# Changing a nanobody against an NTF2 domain-containing protein

The target, an NTF2 domain-containing protein from Amniota: MAESPMWEQVGASFVHLYYRHFDADRVQLSALYNLPFQKIQHSITSQDHQPAPDNCILSMVVGQLKVDEEPVMGFHQLFILKNMNDKWICTNDIFRLALYNFA

The starting nanobody: QVQLQESGGGLVQAGGSLRLSCAASGSISSFLYVGWYRQAPGKEREFVAAIFNNGLTFYADSVKGRFTISRDNAKNTVYLQMNSLKPEDTAVYYCAVDVDTDPPKLYWGQGTQVTVSS

Predicted structure:
């Protein structure tokens, strides 16, 4: 079946894995260690994936982050995924809160 | 509802190999993905590797080239082959499954200790 480009499939799968793990593990970790927050949720507004040199994929995420009852914060996150012997590895990760988007 | 059991941990010298197994009570082909995570003392649990139902595999940069995740649907088991082990790999290793719920929830095994001596 004709599907989305490979870099879109790989990037979307990785992004899905990353945030589901982050959100699920943080909730469980908070309960286990009695941390000050109980809930974190990343909501993806958009994601863009493109091939890059040296068997890499650039994956850019724009989204919103909610921690407990705090105001929603925008975020941007960039991932670089590299294929090494048919294995995908995240080699770079840039995260930035968009603290002045609504000021 | 989902029960997971890890095995294969132990003590090994640096440079050695271990294979971890994660046996599931449900069909592993029905999970969104099965992942391996690890937690060293005093540190947060960190991602190691995952295999998706579509066959894609992802790895943490810290284990690149040394670890291989695979699955055997007939045995309902996911494996983590760990080669060229380093003392930094010492941790409790957990398998987890994502059954694609909202909100996200991972089902975890009990963990298996891996200790790599120098």
């Amino acid at each position: 079946m004709a599907e989305s480009p490979m870099w879109e499939q790989v990037g979307a799968s990785f992004v899905h894995l990353y945030y589901r793990h982050f959100d699920a593990d943080r909730v469980q970790l908070s309960a286990l260690y009695n941390l000050p927050f109980q809930k974190i949720q990343h909501s993806i507004t958009s994601q863009d994936h493109q091939p890059a040199p040296d068997n890499c994929i650039l994956s850019m995420v724009v989204g919103q982050l909610k921690v407990d009852e705090e105001p929603v914060m925008g975020f941007h996150q960039l991932f670089i995924l590299k294929n090494m012997n048919d294995k995908w590895i995240c080699t770079n990760d840039i995260f930035r809160l968009a603290l002045y988007n609504f000021a | 509802q989902v029960q997971l059991q890890e095995s294969g941990g132990g003590l090994v010298q640096a440079g050695g190999s271990l294979r971890l197994s994660c046996a599931a009570s449900g069909s592993i082909s029905s999970f969104l993905y099965v992942g391996w995570y690890r937690q060293a003392p005093g540190k947060e649990r960190e991602f190691v590797a995952a295999i998706f139902n579509n066959g894609l595999t992802f790895y943490a940069d810290s284990v690149k080239g040394r670890f291989t995740i695979s699955r055997d649907n007939a045995k309902n088991t996911v494996y983590l082959q760990m080669n060229s082990l380093k003392p930094e790999d010492t941790a409790v290793y957990y398998c987890a499954v994502d059954v694609d719920t909202d909100p996200p929830k991972l089902y975890w095994g009990q963990g298996t200790q891996v200790t790599v001596s120098s």

The site spans a helical stretch of the target from Q9 to L29, strand residues Q41 and H42, and a strand and loop region from M84 to C90. Numbering is sequential along each chain, with no antibody scheme. Every structure and effect here is predicted, and none comes from measurement. Each mutant is made from the running best, initially the starting nanobody, and compared with it.

## T101Y and P104D

What do T101Y and P104D do to binding? They are predicted to weaken it sharply. Both lie in CDR3, where T101 hydrogen-bonds through its backbone to target R20 and P104 rests against that arginine. The mutant cannot be placed reliably on the target, so its contacts are unknown.

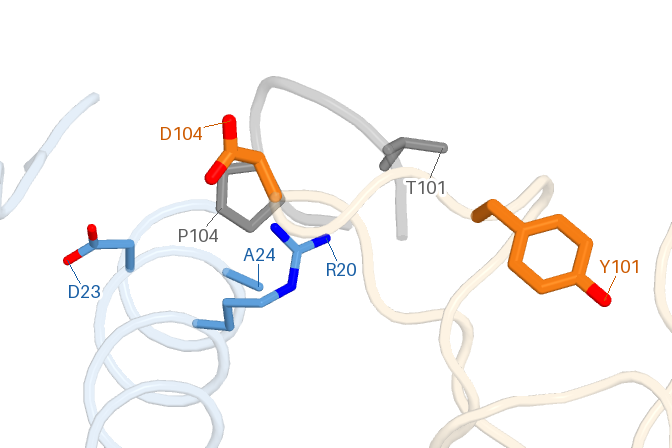
T101Y and P104D overlaid on the earlier pose near target R20, D23 and A24, with old side chains gray, new ones orange and target residues blue. Throughout, dashed lines are the polar contacts of just the one model drawn; the description keeps to bonds found in a majority of the models.

## A50V, F58M and T101E

Do A50V, F58M and T101E leave affinity intact? No, predicted affinity drops steeply. In CDR2, A50 touches target L17, while F58 nestles among target V10, S13, F14, L17 and W88. Flexible methionine may fill that hydrophobic patch less well than a flat ring, but no dependable pose emerges to show it.

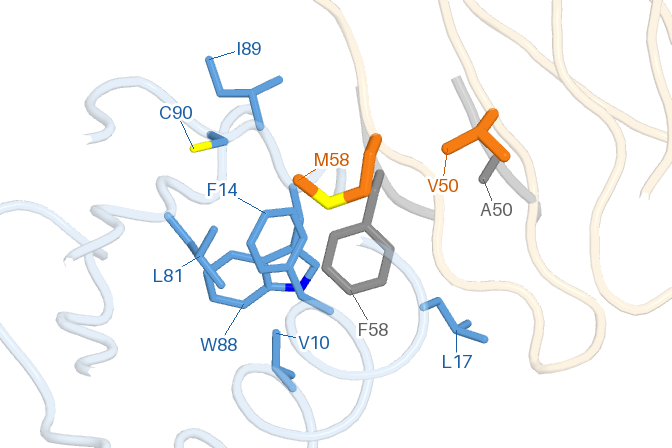
F58M and A50V near target V10, F14, L17 and W88.

## A50Y and D98W

So if I introduce A50Y and D98W, does binding go down? Yes, predicted binding falls a long way, and the pose becomes uncertain. Tryptophan cannot keep the salt bridge from CDR3's D98 to target R20, and tyrosine may crowd target L17.

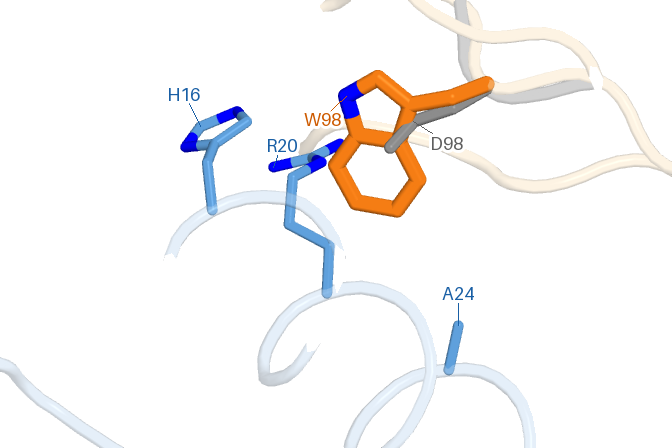
D98W overlaid on the earlier pose near target H16, R20 and A24.

## Y33F and F58Y

What do Y33F and F58Y do to binding? They are expected to weaken it. CDR1's Y33, which touches target L17, loses a hydroxyl, while F58 gains one. Burying a polar group in the hydrophobic patch could be costly, though the placement is too uncertain to tell.

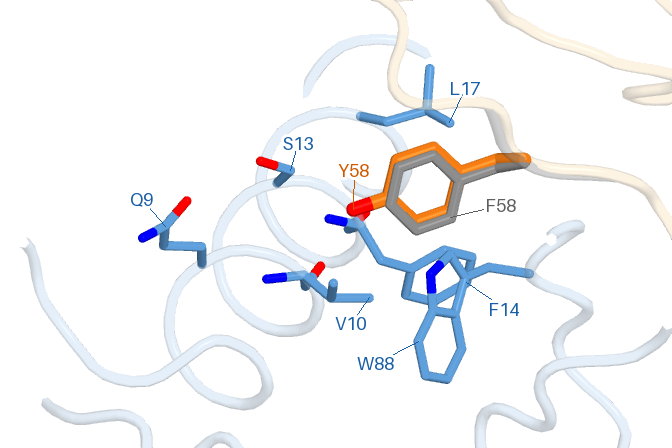
F58Y overlaid on the earlier pose near target V10, F14, L17 and W88.

## Y33F and Y59F

Do Y33F and Y59F leave affinity intact? No, computed affinity drops. F33 still touches target L17. In CDR2, F59 preserves the contact with target K87 and the backbone hydrogen bond to target W88. Framework T68 loses its hydrogen bond to target K87, but the contacts offer no clear explanation.

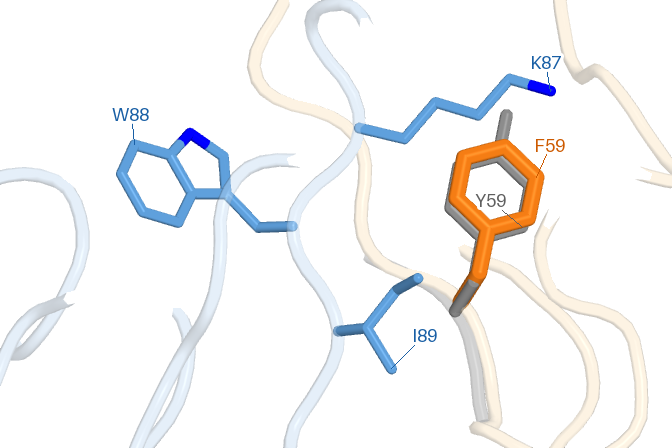
Y59F beside target K87, W88 and I89.

## Y33F, Y59W and T101D

So if I introduce Y33F, Y59W and T101D, does binding go down? No, it is predicted to go up, and this mutant becomes the running best. F33 now reaches target H16 and R20 as well as L17, and binder L106 also meets R20. W59 keeps the tyrosine's contacts, while D101 has no lasting partner.

Broader packing may outweigh the lost bonds from binder T101 and D100 to target R20 and from binder T68 to target K87. Y33F also appears in two weaker mutants, so the gain can only be credited to the combination.

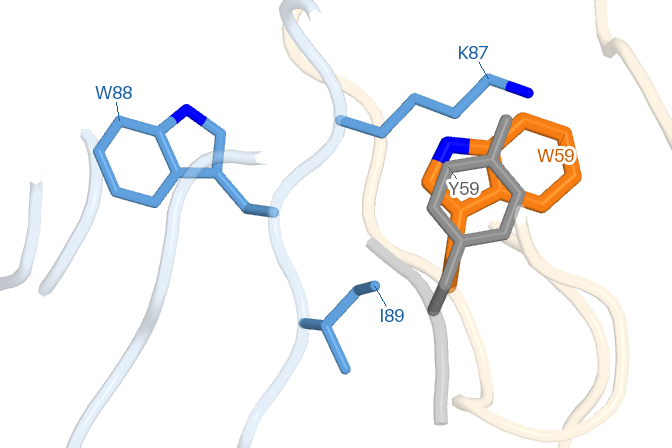
Y59W beside target K87, W88 and I89.

## F58N, D98A and P104T

What do F58N, D98A and P104T do to binding? They greatly weaken it in the prediction, leaving no trustworthy pose. Asparagine puts a small polar group where a ring meets the hydrophobic patch. Alanine can form neither D98's salt bridge to target R20 nor its hydrogen bond to target H16.

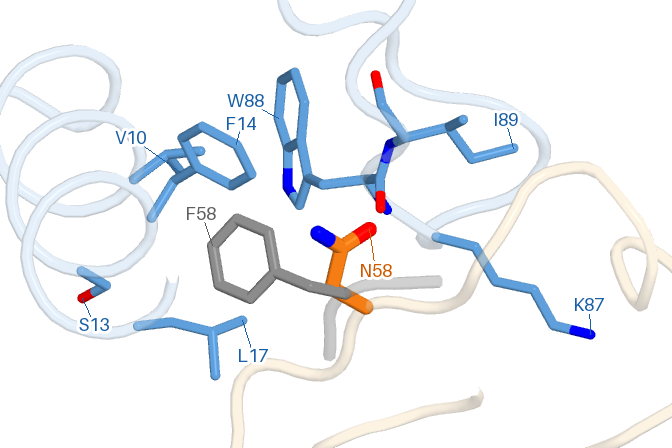
F58N overlaid on the earlier pose near target V10, F14, L17 and W88.

## L32Y, F52L and P104L

Do L32Y, F52L and P104L leave affinity intact? No, modelled affinity plunges. In the running best, CDR1's L32 lies against target H16, CDR2's F52 covers target S13 and L17, and P104 touches target R20. Reshaping them together may spoil the fit along the helix, but no reliable complex is available to check.

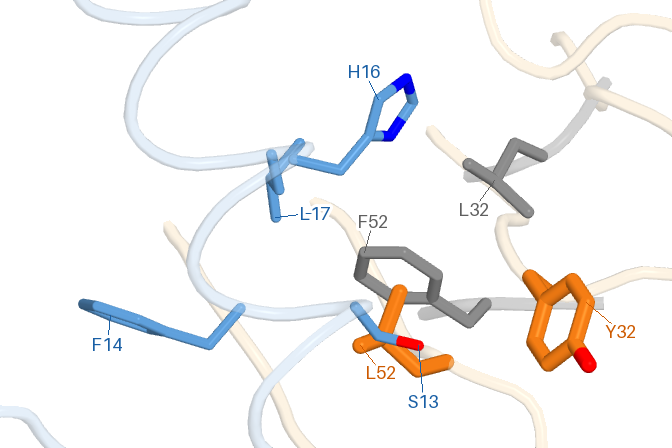
F52L and L32Y near target S13, H16 and L17.

## D98N and P103M

So if I introduce D98N and P103M, does binding go down? Yes, predicted binding drops heavily, and the pose is unresolved. CDR3's P103 only grazes target Q41. Asparagine retains roughly the shape of D98 without its charge, so losing the attraction to target R20 is a plausible cause.

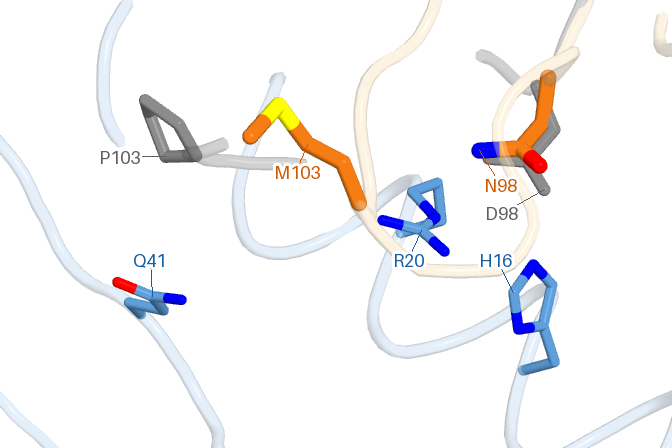
D98N and P103M overlaid on the earlier pose near target H16, R20 and Q41.

## D98Y and P104W

What do D98Y and P104W do to binding? They are predicted to weaken it severely. Large rings replace two compact neighbours of target R20, removing the salt bridge and perhaps crowding the loop. Where the mutant would sit is unclear.

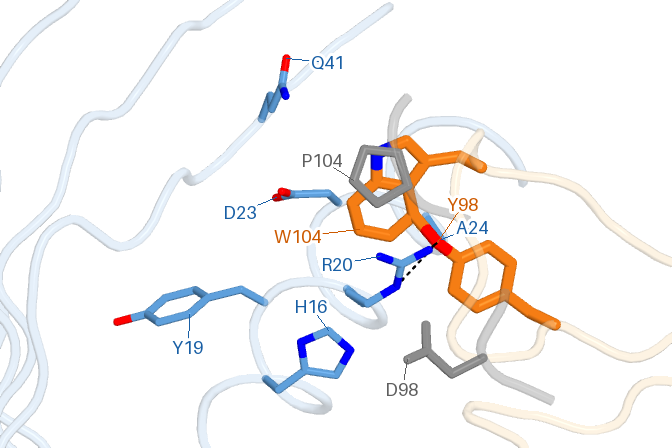
P104W and D98Y near target H16, R20 and Q41.

## T57R and D98S

Do T57R and D98S leave affinity intact? No, computed affinity falls sharply. The nanobody adopts a different pose, with S98 against target L29 instead of H16 and R20. CDR2's position 57 loses its backbone hydrogen bond to target W88. Besides the missing salt bridge, repulsion between R57 and target K87 may disfavor the old arrangement.

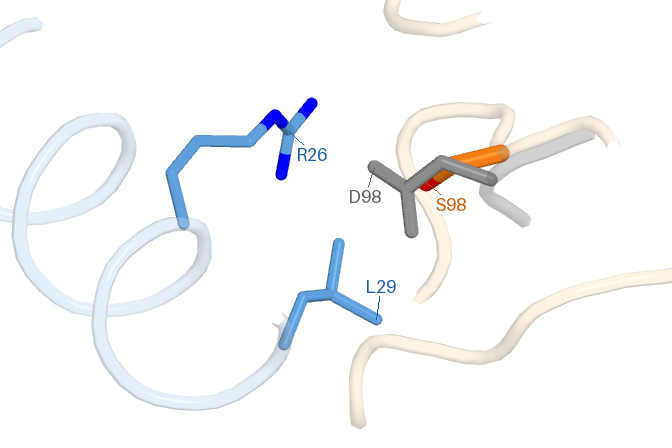
D98S near target R26 and L29, with the old binder overlaid on the mutant's pose.

## F52Y, F58Y and D98E

So if I introduce F52Y, F58Y and D98E, does binding go down? Yes, it is expected to drop greatly, and no convincing pose is found. Each change looks conservative, yet both rings gain hydroxyls near target L17, and glutamate extends the charge that pairs with target R20. Exact length and polarity may matter here.

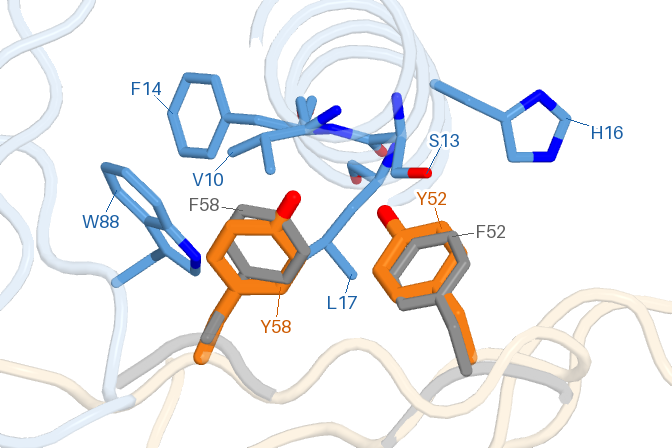
F58Y and F52Y overlaid on the earlier pose near target S13, F14, L17 and W88.

## T57E and W59F

What do T57E and W59F do to binding? Nothing notable; predicted binding holds about steady, and the running best stays. Both positions keep their backbone hydrogen bonds to target W88, and E57 adds a salt bridge to target K87. That gain may be offset as binder F67 loses its backbone bond to K87 and binder L106 leaves target A24.

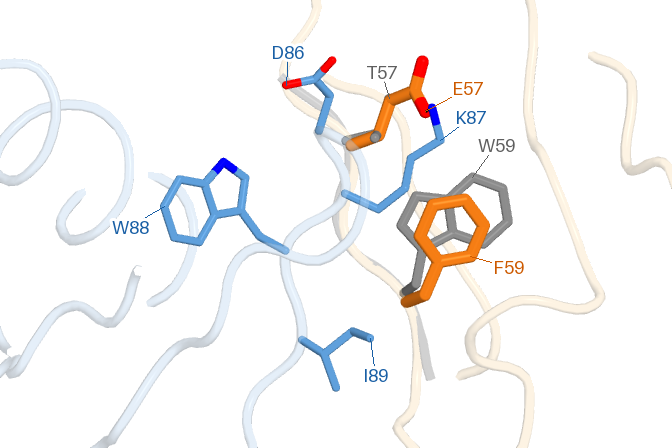
W59F and T57E beside target D86, K87 and W88.

## F52Y, F58L and D98A

Do F52Y, F58L and D98A leave affinity intact? No, predicted affinity is far lower, with no credible placement. Leucine keeps position 58 hydrophobic but offers target F14 and W88 no ring. The salt bridge to target R20 is removed too, so the blame cannot be divided.

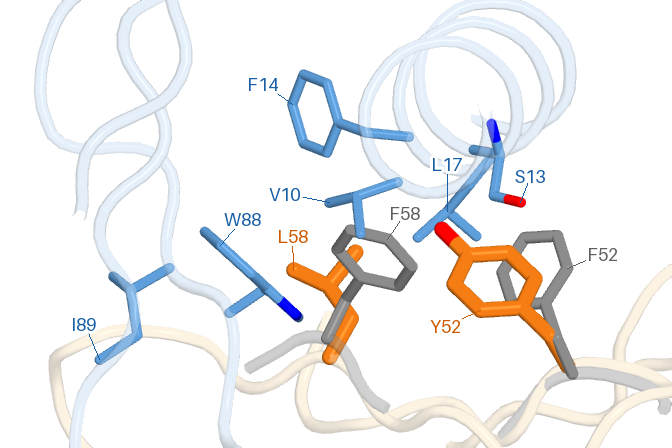
F58L and F52Y overlaid on the earlier pose near target S13, F14, L17 and W88.

## F33L and L106Q

So if I introduce F33L and L106Q, does binding go down? Yes, it drops in the model. L33 merely brushes target H16, L17 and R20, while CDR3's Q106 keeps target R20 but loses A24. The pose shifts: framework Y37 gains hydrogen bonds to target R20 and H21, but binder T57 and F58 part from target W88, and F58 from target V10. The original side chains may help hold the nanobody in register.

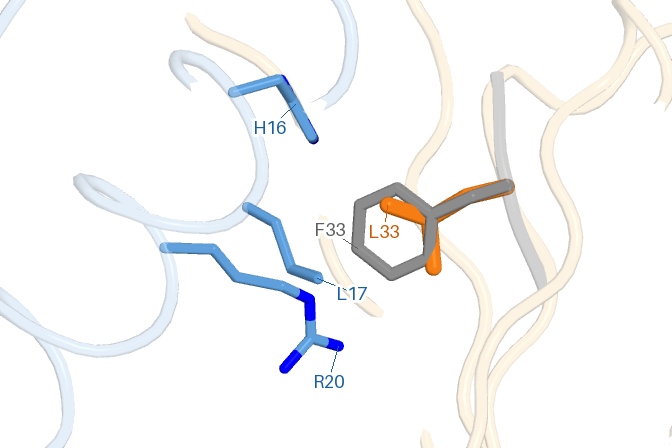
F33L near target H16, L17 and R20, with the old binder overlaid on the mutant's pose.

## F52Y, F58I and L106A

What do F52Y, F58I and L106A do to binding? They are predicted to weaken it greatly. Branched isoleucine replaces the ring in the hydrophobic patch, and alanine shortens the side chain lying against target R20 and A24. Poorer packing is plausible, though the pose is too doubtful to confirm it.

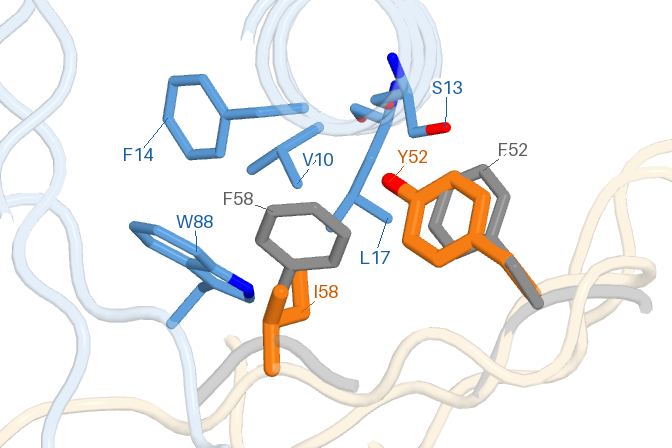
F58I and F52Y overlaid on the earlier pose near target S13, F14, L17 and W88.

## P103E and P104R

Do P103E and P104R leave affinity intact? No, predicted affinity actually increases, making this the running best. Where P104 touches target R20, the longer R104 reaches target Q41 and hydrogen-bonds to the backbone of target H42. E103 makes no persistent contact, and binder F33 loses touch with R20. The arginine's new hold may explain the gain, although replacing both prolines could also let the loop settle differently.

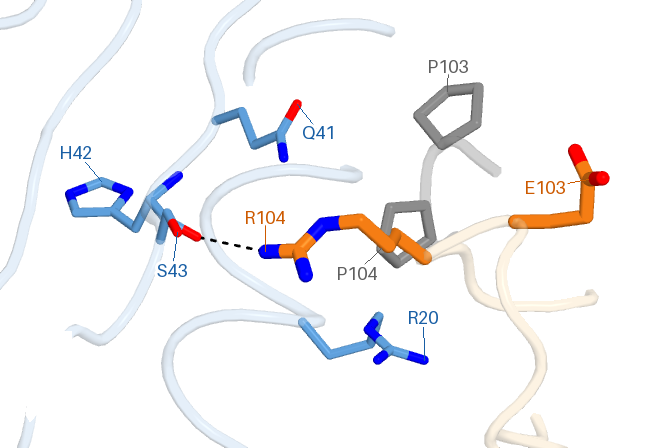
P104R and P103E near target R20, Q41 and H42.

## L32F, T57S and F58Y

So if I introduce L32F, T57S and F58Y, does binding go down? Yes, computed binding falls steeply, and no pose is well supported. Serine could in principle keep the backbone bond to target W88, so extra bulk beside target H16 and a hydroxyl in the hydrophobic patch are likelier suspects.

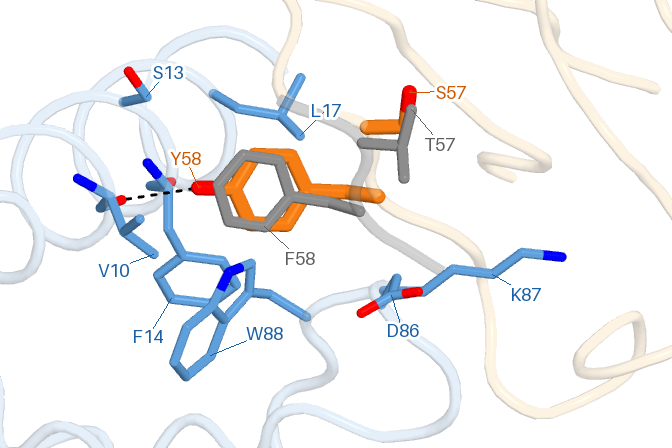
F58Y and T57S near target F14, L17, K87 and W88.

## R104H and L106D

What do R104H and L106D do to binding? They are expected to weaken it. The shorter H104 loses the hold on target Q41 and H42. D106 forms a salt bridge with target R20 but gives up leucine's packing against target R20, H21 and A24. The new charge pair apparently cannot repay those losses.

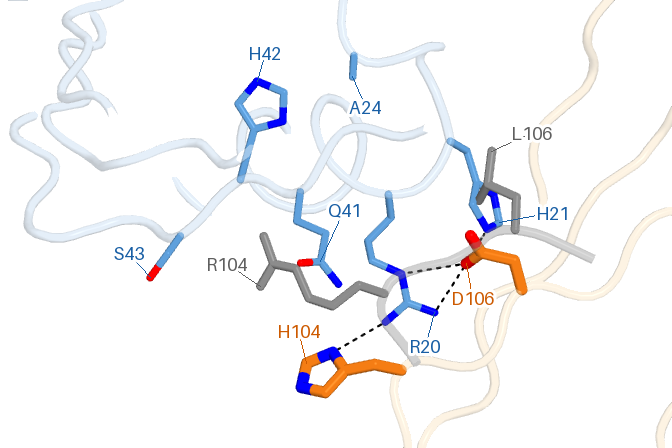
L106D and R104H near target R20, H21, A24, Q41 and H42.

## What the predictions favor

The best design carries Y33F, Y59W, T101D, P103E and P104R. It is predicted to bind far better than the start, with moderate confidence in the modelled interface.

Its sequence: QVQLQESGGGLVQAGGSLRLSCAASGSISSFLFVGWYRQAPGKEREFVAAIFNNGLTFWADSVKGRFTISRDNAKNTVYLQMNSLKPEDTAVYYCAVDVDDDERKLYWGQGTQVTVSS

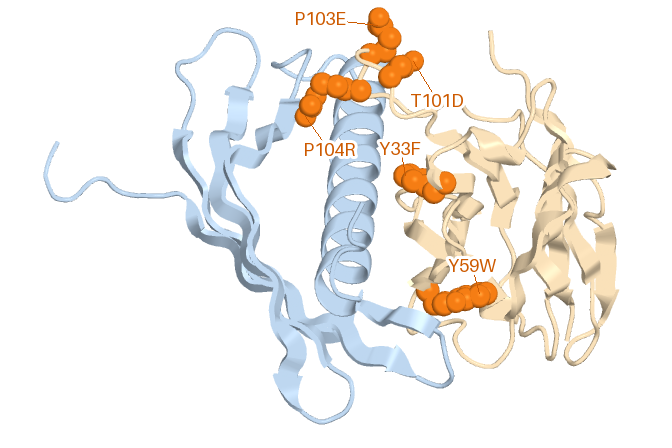
The final complex, with the target pale blue, the binder pale orange and side chains that differ from the start as orange spheres.

Every mutant combines changes, so preferences at single positions are inferences. The predictions favor hydrophobic cover for the target's helix, with binder F58 among target V10, S13, F14, L17 and W88, supported by binder F33, F52, L32 and a small A50. Around target R20, they favor the short acid D98 and the nonpolar L106. Binder R104 suits the reach to target Q41 and H42.

Binder positions 57 and 59 pair with target W88 through the backbone and allow some variety, with T57 and W59 faring about as well as E57 and F59. Framework residues complete the interface, including binder E44 paired with target R26 and binder K64 against target M84 and I89.

Above all, the predictions argue against replacing binder F58 or D98, since every mutant that alters either fares worse, even with similar side chains. They also discourage giving up hydrophobic packing at positions 33, 52 and 106 for smaller or more polar side chains.